User: Which surface of the target, a DUF2513 domain-containing protein, does this nanobody cover?

Target: MKLDKDLVRDILLAVEAHDEPDSWLPLEIPGKSDTETSYHVMLLAEAGLLKADDVGSMSTFEWNATRLTYKGHEFLDTVRDPEIWRRTKSGAEKAGVAGLGMLVELGKAYGKQMLKERLGIELP

Starting nanobody: QLQLVESGGGLVQAGGSLRLSCTASGSTSLMGWFRQGPGKEREFVAYIFLDIDFTYYADSVKGRFTISRDNAKNTLYLQMNSLKSEDTAVYYCAAIETIDDEEWVWGKGTRVTVSS

This is the structural model for those sequences.
């Protein structure tokens, strides 16, 4: 199953909005199957962006998220901006990279660029 | 029409170094080096995102290769150190004029042969 970059961001937003960080969030993302959503929750947990549990059985595939990690919050705060997110996705697509690692690094870099553009400040 | 001209390829002994150059005829937002070895698919080597001054390397070359750019000369470099026989390939410069463009523009390539 290919990485859906917008689903990554939508999941992080939904988990952030979850008010009970020690309980499972029943994620339902419009236009996405339960399998797609669980797959991306699993990947995000493996990348350390959120906490989640495998709640599937032998006949079901299901992952439930609880909360964002510190790393998840930092990434989401950066890519929450629609223009930073657009540039991040476009760069990742052009580079042909399917992994979350590069997506995170690109998001950080475009976040720094937008600060320079908006504030007129050179960042190291 | 954006054009890319590579140079610097050649024959080099294992453990040696080589520097590739690529000059662009116009503005670019993303530039990179790719390579295609004998009997292999083309693979990325390194990218530089010029708008954000961000570089990224394939794991196989990390620590040995350095991508850089001279903005005044509109020239991309690939410094290749500690060369191995598996680095033998045709090396392609590639670029995208704006990050919103759909297609890469490719150079014709420069051959690097690493002999043992």

Expert: It covers a largely helical surface running from target R86 to Q113. Small residues such as G91, A95 and A109 lie there alongside the hydrophobic M102, L106 and Y110 and the charged K94 and E105. The structures and binding effects discussed here are a model's predictions, plausible but never measured. Each mutant is compared with the current lead, initially the starting nanobody.

User: What does F54->K do to the binder?

Expert: Binder F54 rests against target E105, L106 and A109. With lysine there, the predicted effect is strongly negative. The mutant cannot be placed reliably on the target. Lysine could in principle pair with target E105, but that probably cannot make up for removing a ring from a hydrophobic patch.

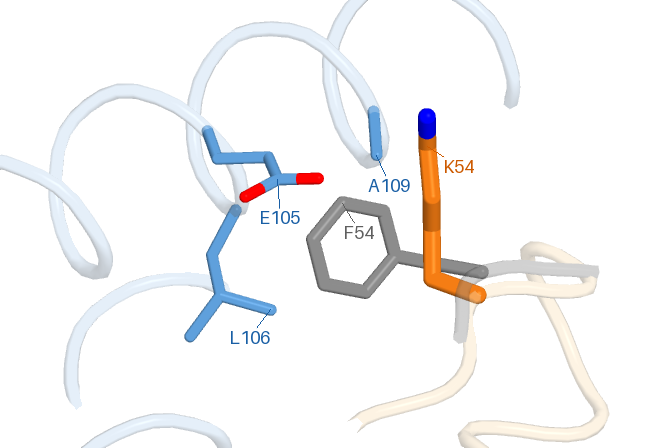
F54->K beside target E105, L106 and A109, with the old side chain gray, the new one orange and target residues blue. The close-ups each come from a single predicted structure, whose polar contacts are dashed; the description keeps to bonds found in a majority of the models.

User: And I52->Y?

Expert: Binder I52 sits against target A109, Y110 and Q113. Predicted affinity is much lower with tyrosine, and no dependable binding arrangement emerges. The site may suit a compact aliphatic side chain better than a long ring with a polar tip.

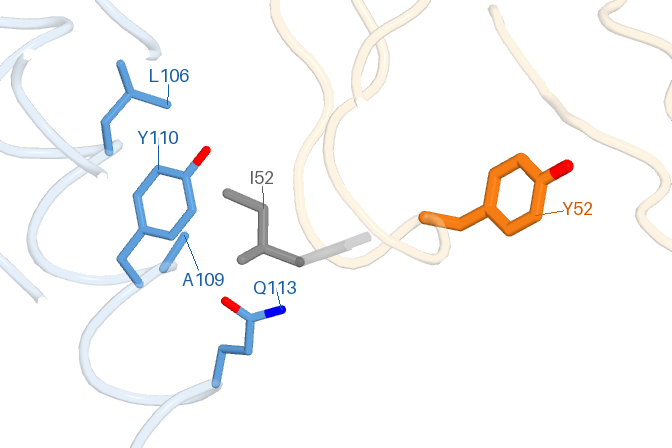
I52->Y, laid onto the earlier pose, with target L106, A109, Y110 and Q113.

User: What about its neighbor, with D51->I?

Expert: Binder D51 hydrogen-bonds to target Q113 through its backbone. The mutation has a negative predicted effect and leaves the binder's placement uncertain. A backbone bond does not directly require aspartate, so the contacts leave this unexplained, though isoleucine might alter the loop's shape.

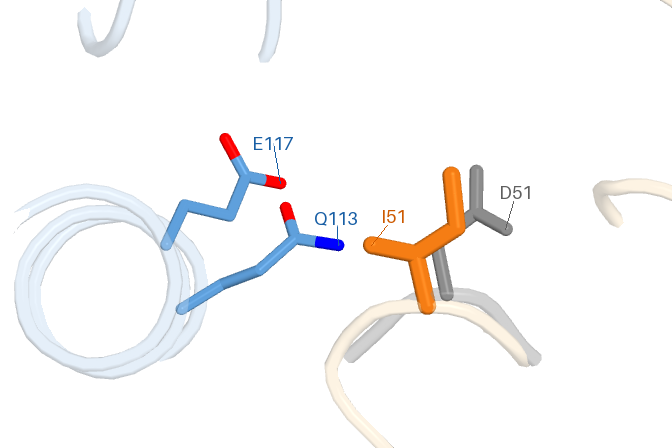
D51->I, superimposed on the earlier pose, near target Q113 and E117.

User: How does F49->D fare?

Expert: Binder F49 lies against target G91, M102 and L106. The predicted effect is positive, and this mutant becomes the current lead. D49 only grazes target Y110, but other contacts change. Binder F44 now meets target A95, binder Y47 moves its hydrogen bond from the backbone of target A95 to that of G91, and binder I99 loses its backbone bond to target S90. Removing the ring may let its neighbors settle more favorably.

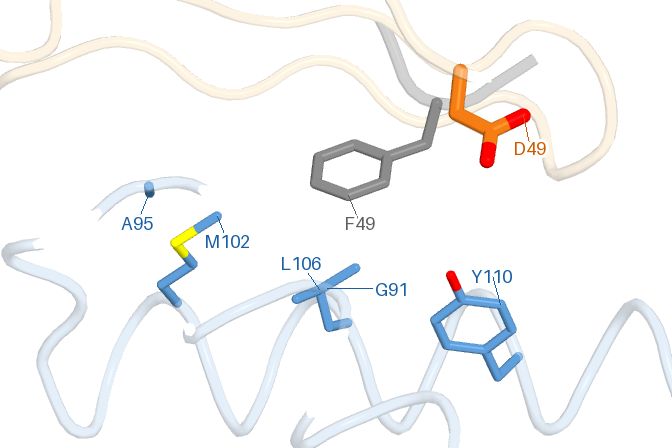
F49->D among target G91, A95, M102, L106 and Y110.

User: What happens with I96->R on that background?

Expert: Binder I96 leans on target K94. Arginine gives far lower predicted affinity, with no trustworthy placement of the binder. It likely trades a nonpolar contact with the lysine for repulsion between positive charges.

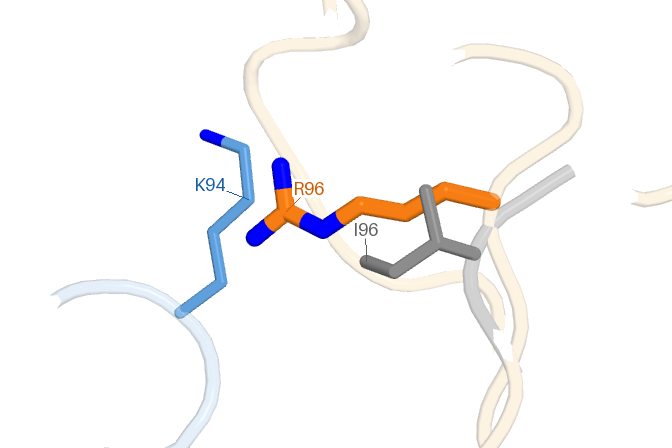
I96->R next to target K94.

User: And Y56->W?

Expert: Binder Y56 touches target M102. Predicted affinity is higher with tryptophan, so the current lead now carries F49->D + Y56->W. W56 keeps that contact and also reaches target G101 and E105, suggesting that the broader ring usefully covers more of the helix.

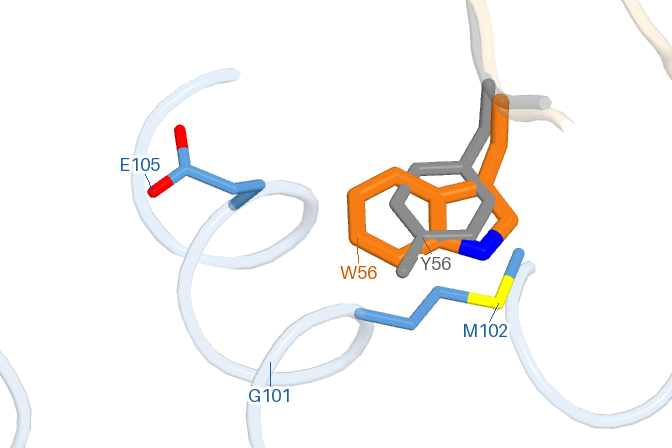
Y56->W with target G101, M102 and E105.

User: What does F54->Y do?

Expert: In the current lead, binder F54 contacts target M102, E105, L106 and A109. Adding a hydroxyl has a large negative predicted effect. Y54 hydrogen-bonds to target E105 and still touches L106 and A109, but leaves M102, while binder W56 loses target G101. Hydrogen bonds also appear elsewhere, including one from binder D49 to target Y110, yet they apparently fail to compensate for the disturbed packing.

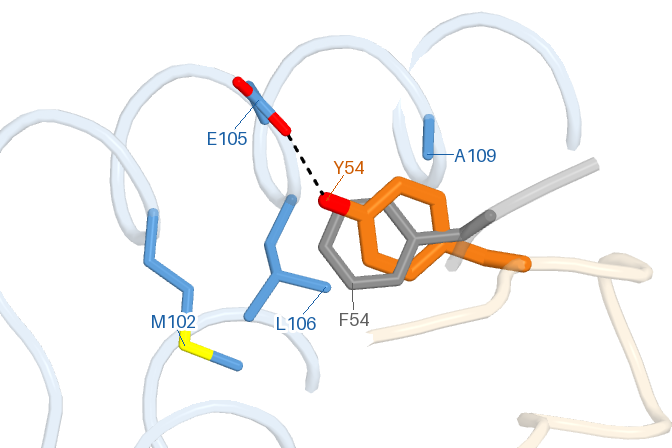
F54->Y alongside target M102, E105, L106 and A109.

User: What about D49->F, with W56 in place?

Expert: Binder D49 has no consistent target contact in the current lead. Restoring phenylalanine lowers predicted affinity. The ring regains target G91, M102 and L106, but the binder shifts: its L30 leaves target K94, its F44 moves from target A95 to V97, and its Y47 bonds to the backbone of target A95 instead of G91. This supports the idea that a ring here imposes a less favorable fit on the rest of the interface.

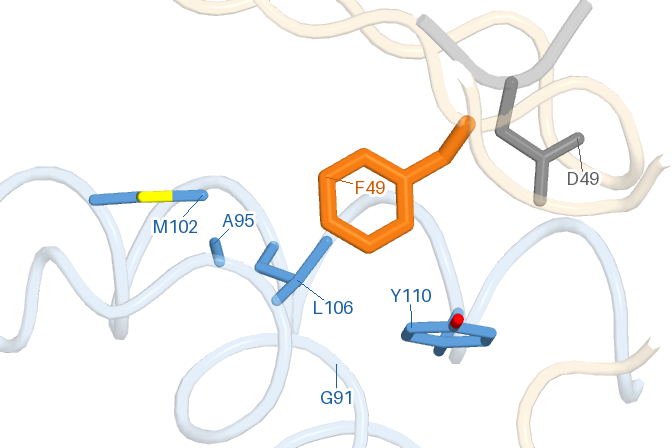
D49->F among target G91, A95, M102, L106 and Y110.

User: How does F54->W compare with the current lead?

Expert: Binder F54 spans target M102, E105, L106 and A109, and the predicted effect of enlarging it is negative. W54 touches the same residues and binder D49 gains a hydrogen bond to target Y110, but binder W56 loses target G101. The larger ring may crowd its neighbor.

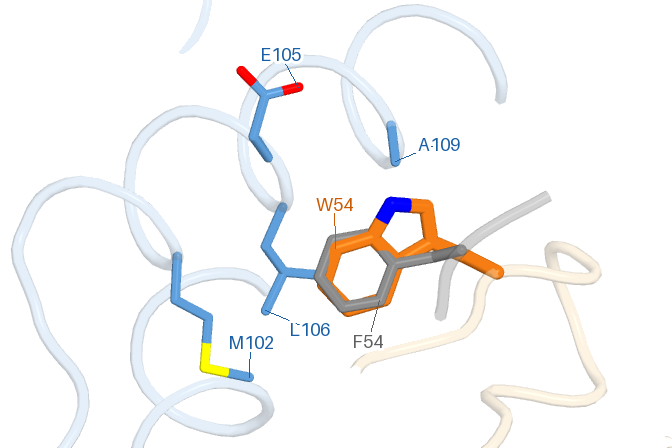
F54->W beside target M102, E105, L106 and A109.

User: And I52->K?

Expert: Binder I52 still contacts target A109, Y110 and Q113. Lysine makes predicted affinity much lower, and the binder finds no convincing position. Placing a charge against this mostly nonpolar spot is probably costly, and like tyrosine, lysine is longer than the residue it replaces.

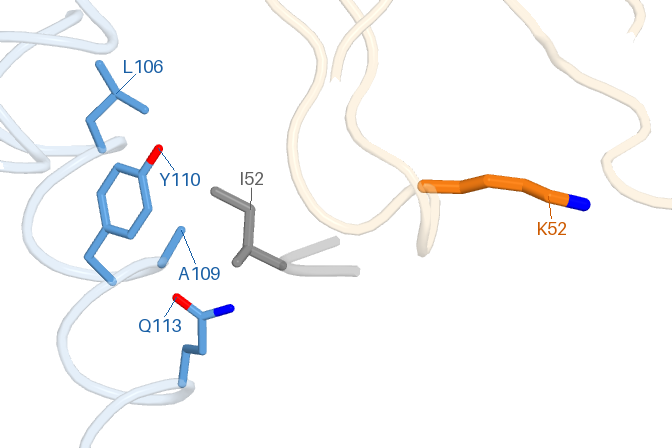
I52->K, laid onto the earlier pose, near target L106, A109, Y110 and Q113.

User: What comes of D100->E?

Expert: Binder D100 forms a salt bridge with target R86 in the starting design, but only brushes it in the current lead. Predicted affinity is essentially unchanged, and D100 stays. E100 makes no lasting target contact, so its extra length seems to have little to act on.

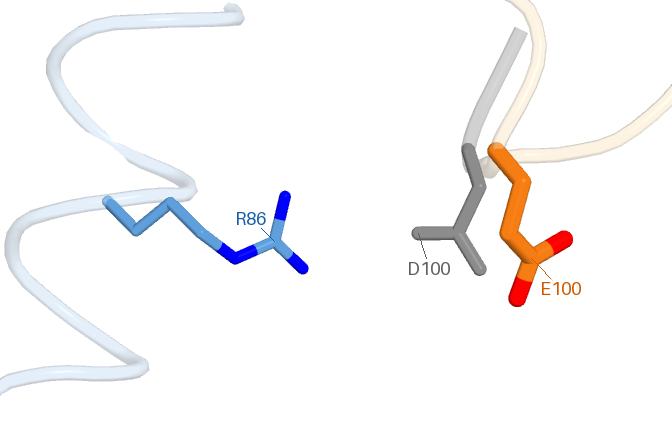
D100->E near target R86.

User: What about W104->M?

Expert: Binder W104 lies against target K94 and hydrogen-bonds to its backbone. Here the predicted effect is negative. Methionine keeps the packing but lacks the ring NH that donates the bond. New contacts, from binder F34 to target A95 and binder I99 to target S90, appear insufficient to replace it.

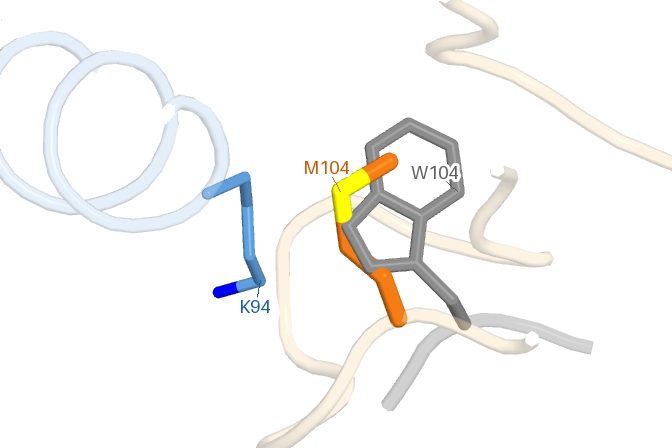
W104->M beside target K94.

User: How does Y47->L fare?

Expert: Binder Y47 hydrogen-bonds to the backbone of target G91 and nestles against K94, A95 and M102. With leucine, predicted affinity is far lower. L47 only skims target A95, although binder D101 gains a backbone bond to target K94. Leucine presumably lacks both the reach to fill this space and the hydroxyl to anchor there.

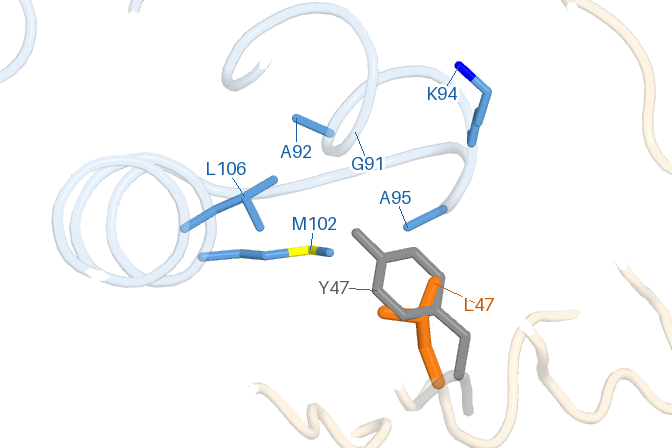
Y47->L among target G91, K94, A95 and M102.

User: And F54->I?

Expert: This replaces the binder ring that covers target M102, E105, L106 and A109. The predicted effect is negative. The binder shifts, taking I54 to target Y110 and Q113. Binder D49 gains a salt bridge with target R87, and both it and binder Y47 hydrogen-bond to target Y110. However, Y47 loses target G91 and M102, and binder I52 loses target A109. The flat phenyl ring seems to help hold the whole binder in register.

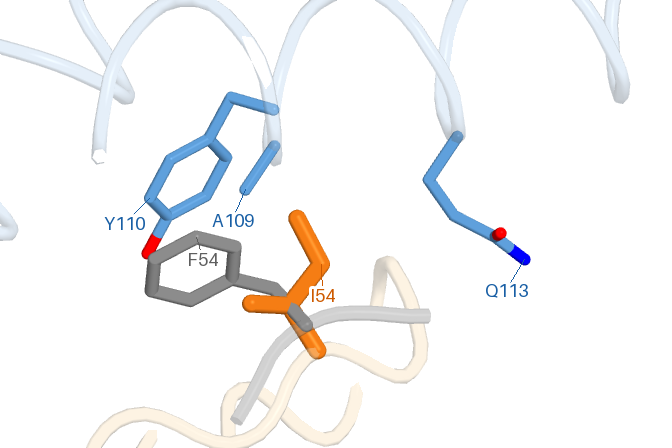
F54->I with target A109, Y110 and Q113, the old binder laid onto the new pose.

User: What does D100->Q do?

Expert: It removes the charge from binder D100, which makes glancing contact with target R86. The predicted effect is about neutral, so the current lead is kept. Like glutamate, glutamine finds no steady partner, suggesting that charge here matters little in this pose.

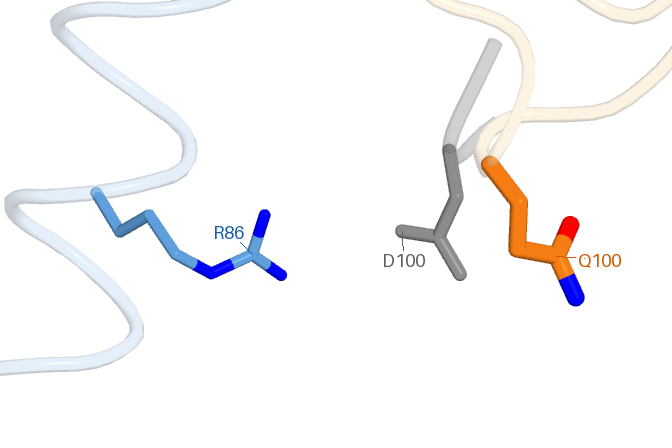
D100->Q near target R86.

User: What happens with Y47->I?

Expert: Binder Y47 links the backbone of target G91 with contacts at K94, A95 and M102. Isoleucine has a strongly negative predicted effect. It scarcely reaches target A95 and M102, while binder F44 picks up target V97. As with leucine, hydrophobicity alone seems a poor substitute for tyrosine's ring and hydroxyl.

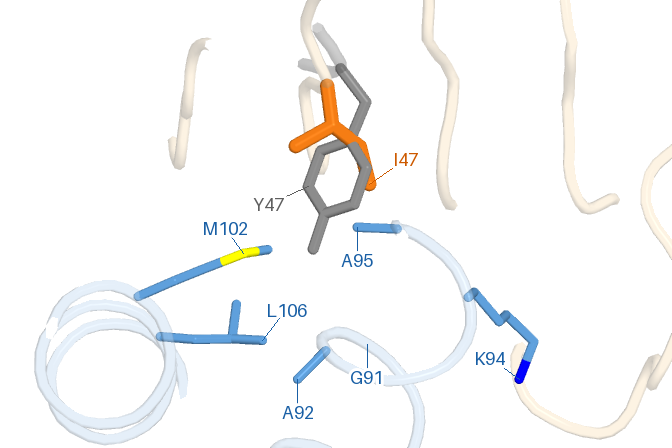
Y47->I among target G91, K94, A95 and M102.

User: And W56->M?

Expert: Binder W56 covers target G101, M102 and E105. Predicted affinity is much lower for this mutant. M56 touches target M102 and L106 in a shifted pose, where binder Y47 loses target M102 and binder F54 loses target E105. Binder D49, I99 and D101 gain contacts, but a flexible chain probably cannot brace the neighboring rings as tryptophan does.

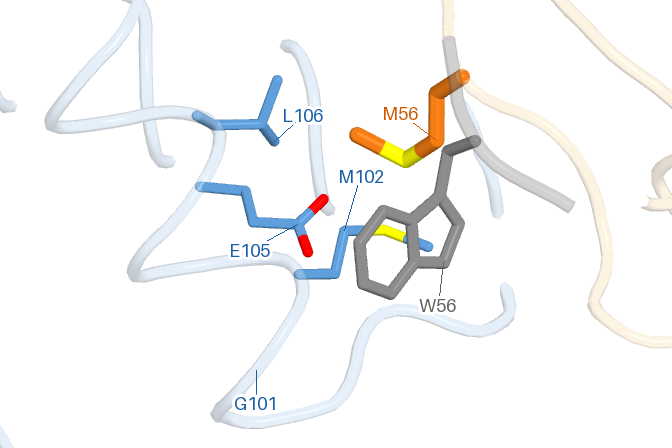
W56->M with target G101, M102, E105 and L106.

User: How about W104->L?

Expert: Binder W104 holds target K94 through both packing and a hydrogen bond to its backbone. Leucine lowers predicted affinity. The packing survives, and binder F34 and I99 gain contacts, but the bond to target K94 disappears. Methionine shows the same pattern, which points to that bond, though ring size may also matter.

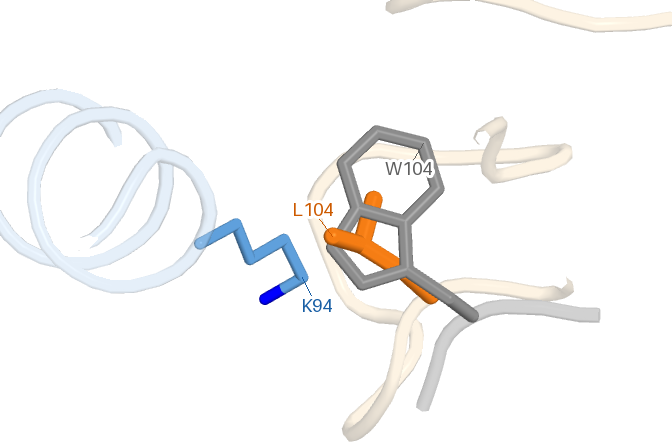
W104->L beside target K94.

User: Which design comes out best overall?

Expert: The nanobody carrying F49->D + Y56->W does. Its predicted affinity is much higher than that of the starting design, with moderate confidence in the modelled interface.

Final nanobody: QLQLVESGGGLVQAGGSLRLSCTASGSTSLMGWFRQGPGKEREFVAYIDLDIDFTWYADSVKGRFTISRDNAKNTLYLQMNSLKSEDTAVYYCAAIETIDDEEWVWGKGTRVTVSS

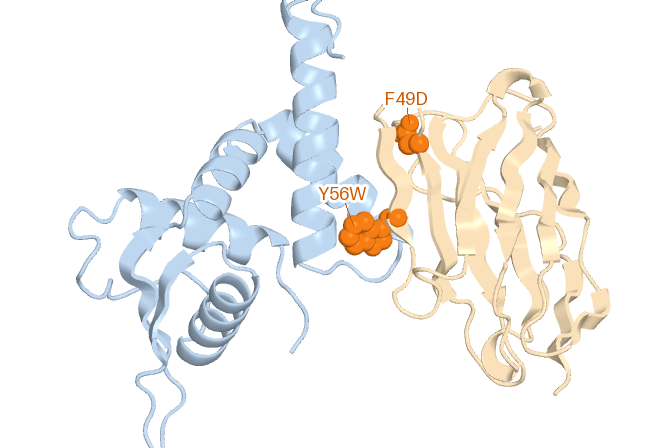
The whole final complex, with the target pale blue, the binder pale orange and the side chains from F49->D + Y56->W as orange spheres.

User: What does this target want from a binder?

Expert: The predictions favor closely fitted, mostly aromatic side chains along its helices. Binder Y47 and W104 each combine packing with a hydrogen bond to the target backbone, at G91 and K94 respectively. Binder position 56 does best with a broad tryptophan over target G101, M102 and E105, position 54 with a plain phenyl ring beside it, and position 52 with a compact isoleucine against target A109, Y110 and Q113. Binder L30 and I96 add nonpolar contacts at target K94, and binder F44 does so at target A95.

Elsewhere on the binder, aspartate is favored over phenylalanine at 49 and over isoleucine at 51, while 100 tolerates glutamate or glutamine. The predictions argue against positive charges at 52, 54 and 96, added bulk at 52 and 54, and nonaromatic replacements at 47, 54, 56 and 104. They also disfavor gaining a hydrogen bond or salt bridge at the expense of this packing.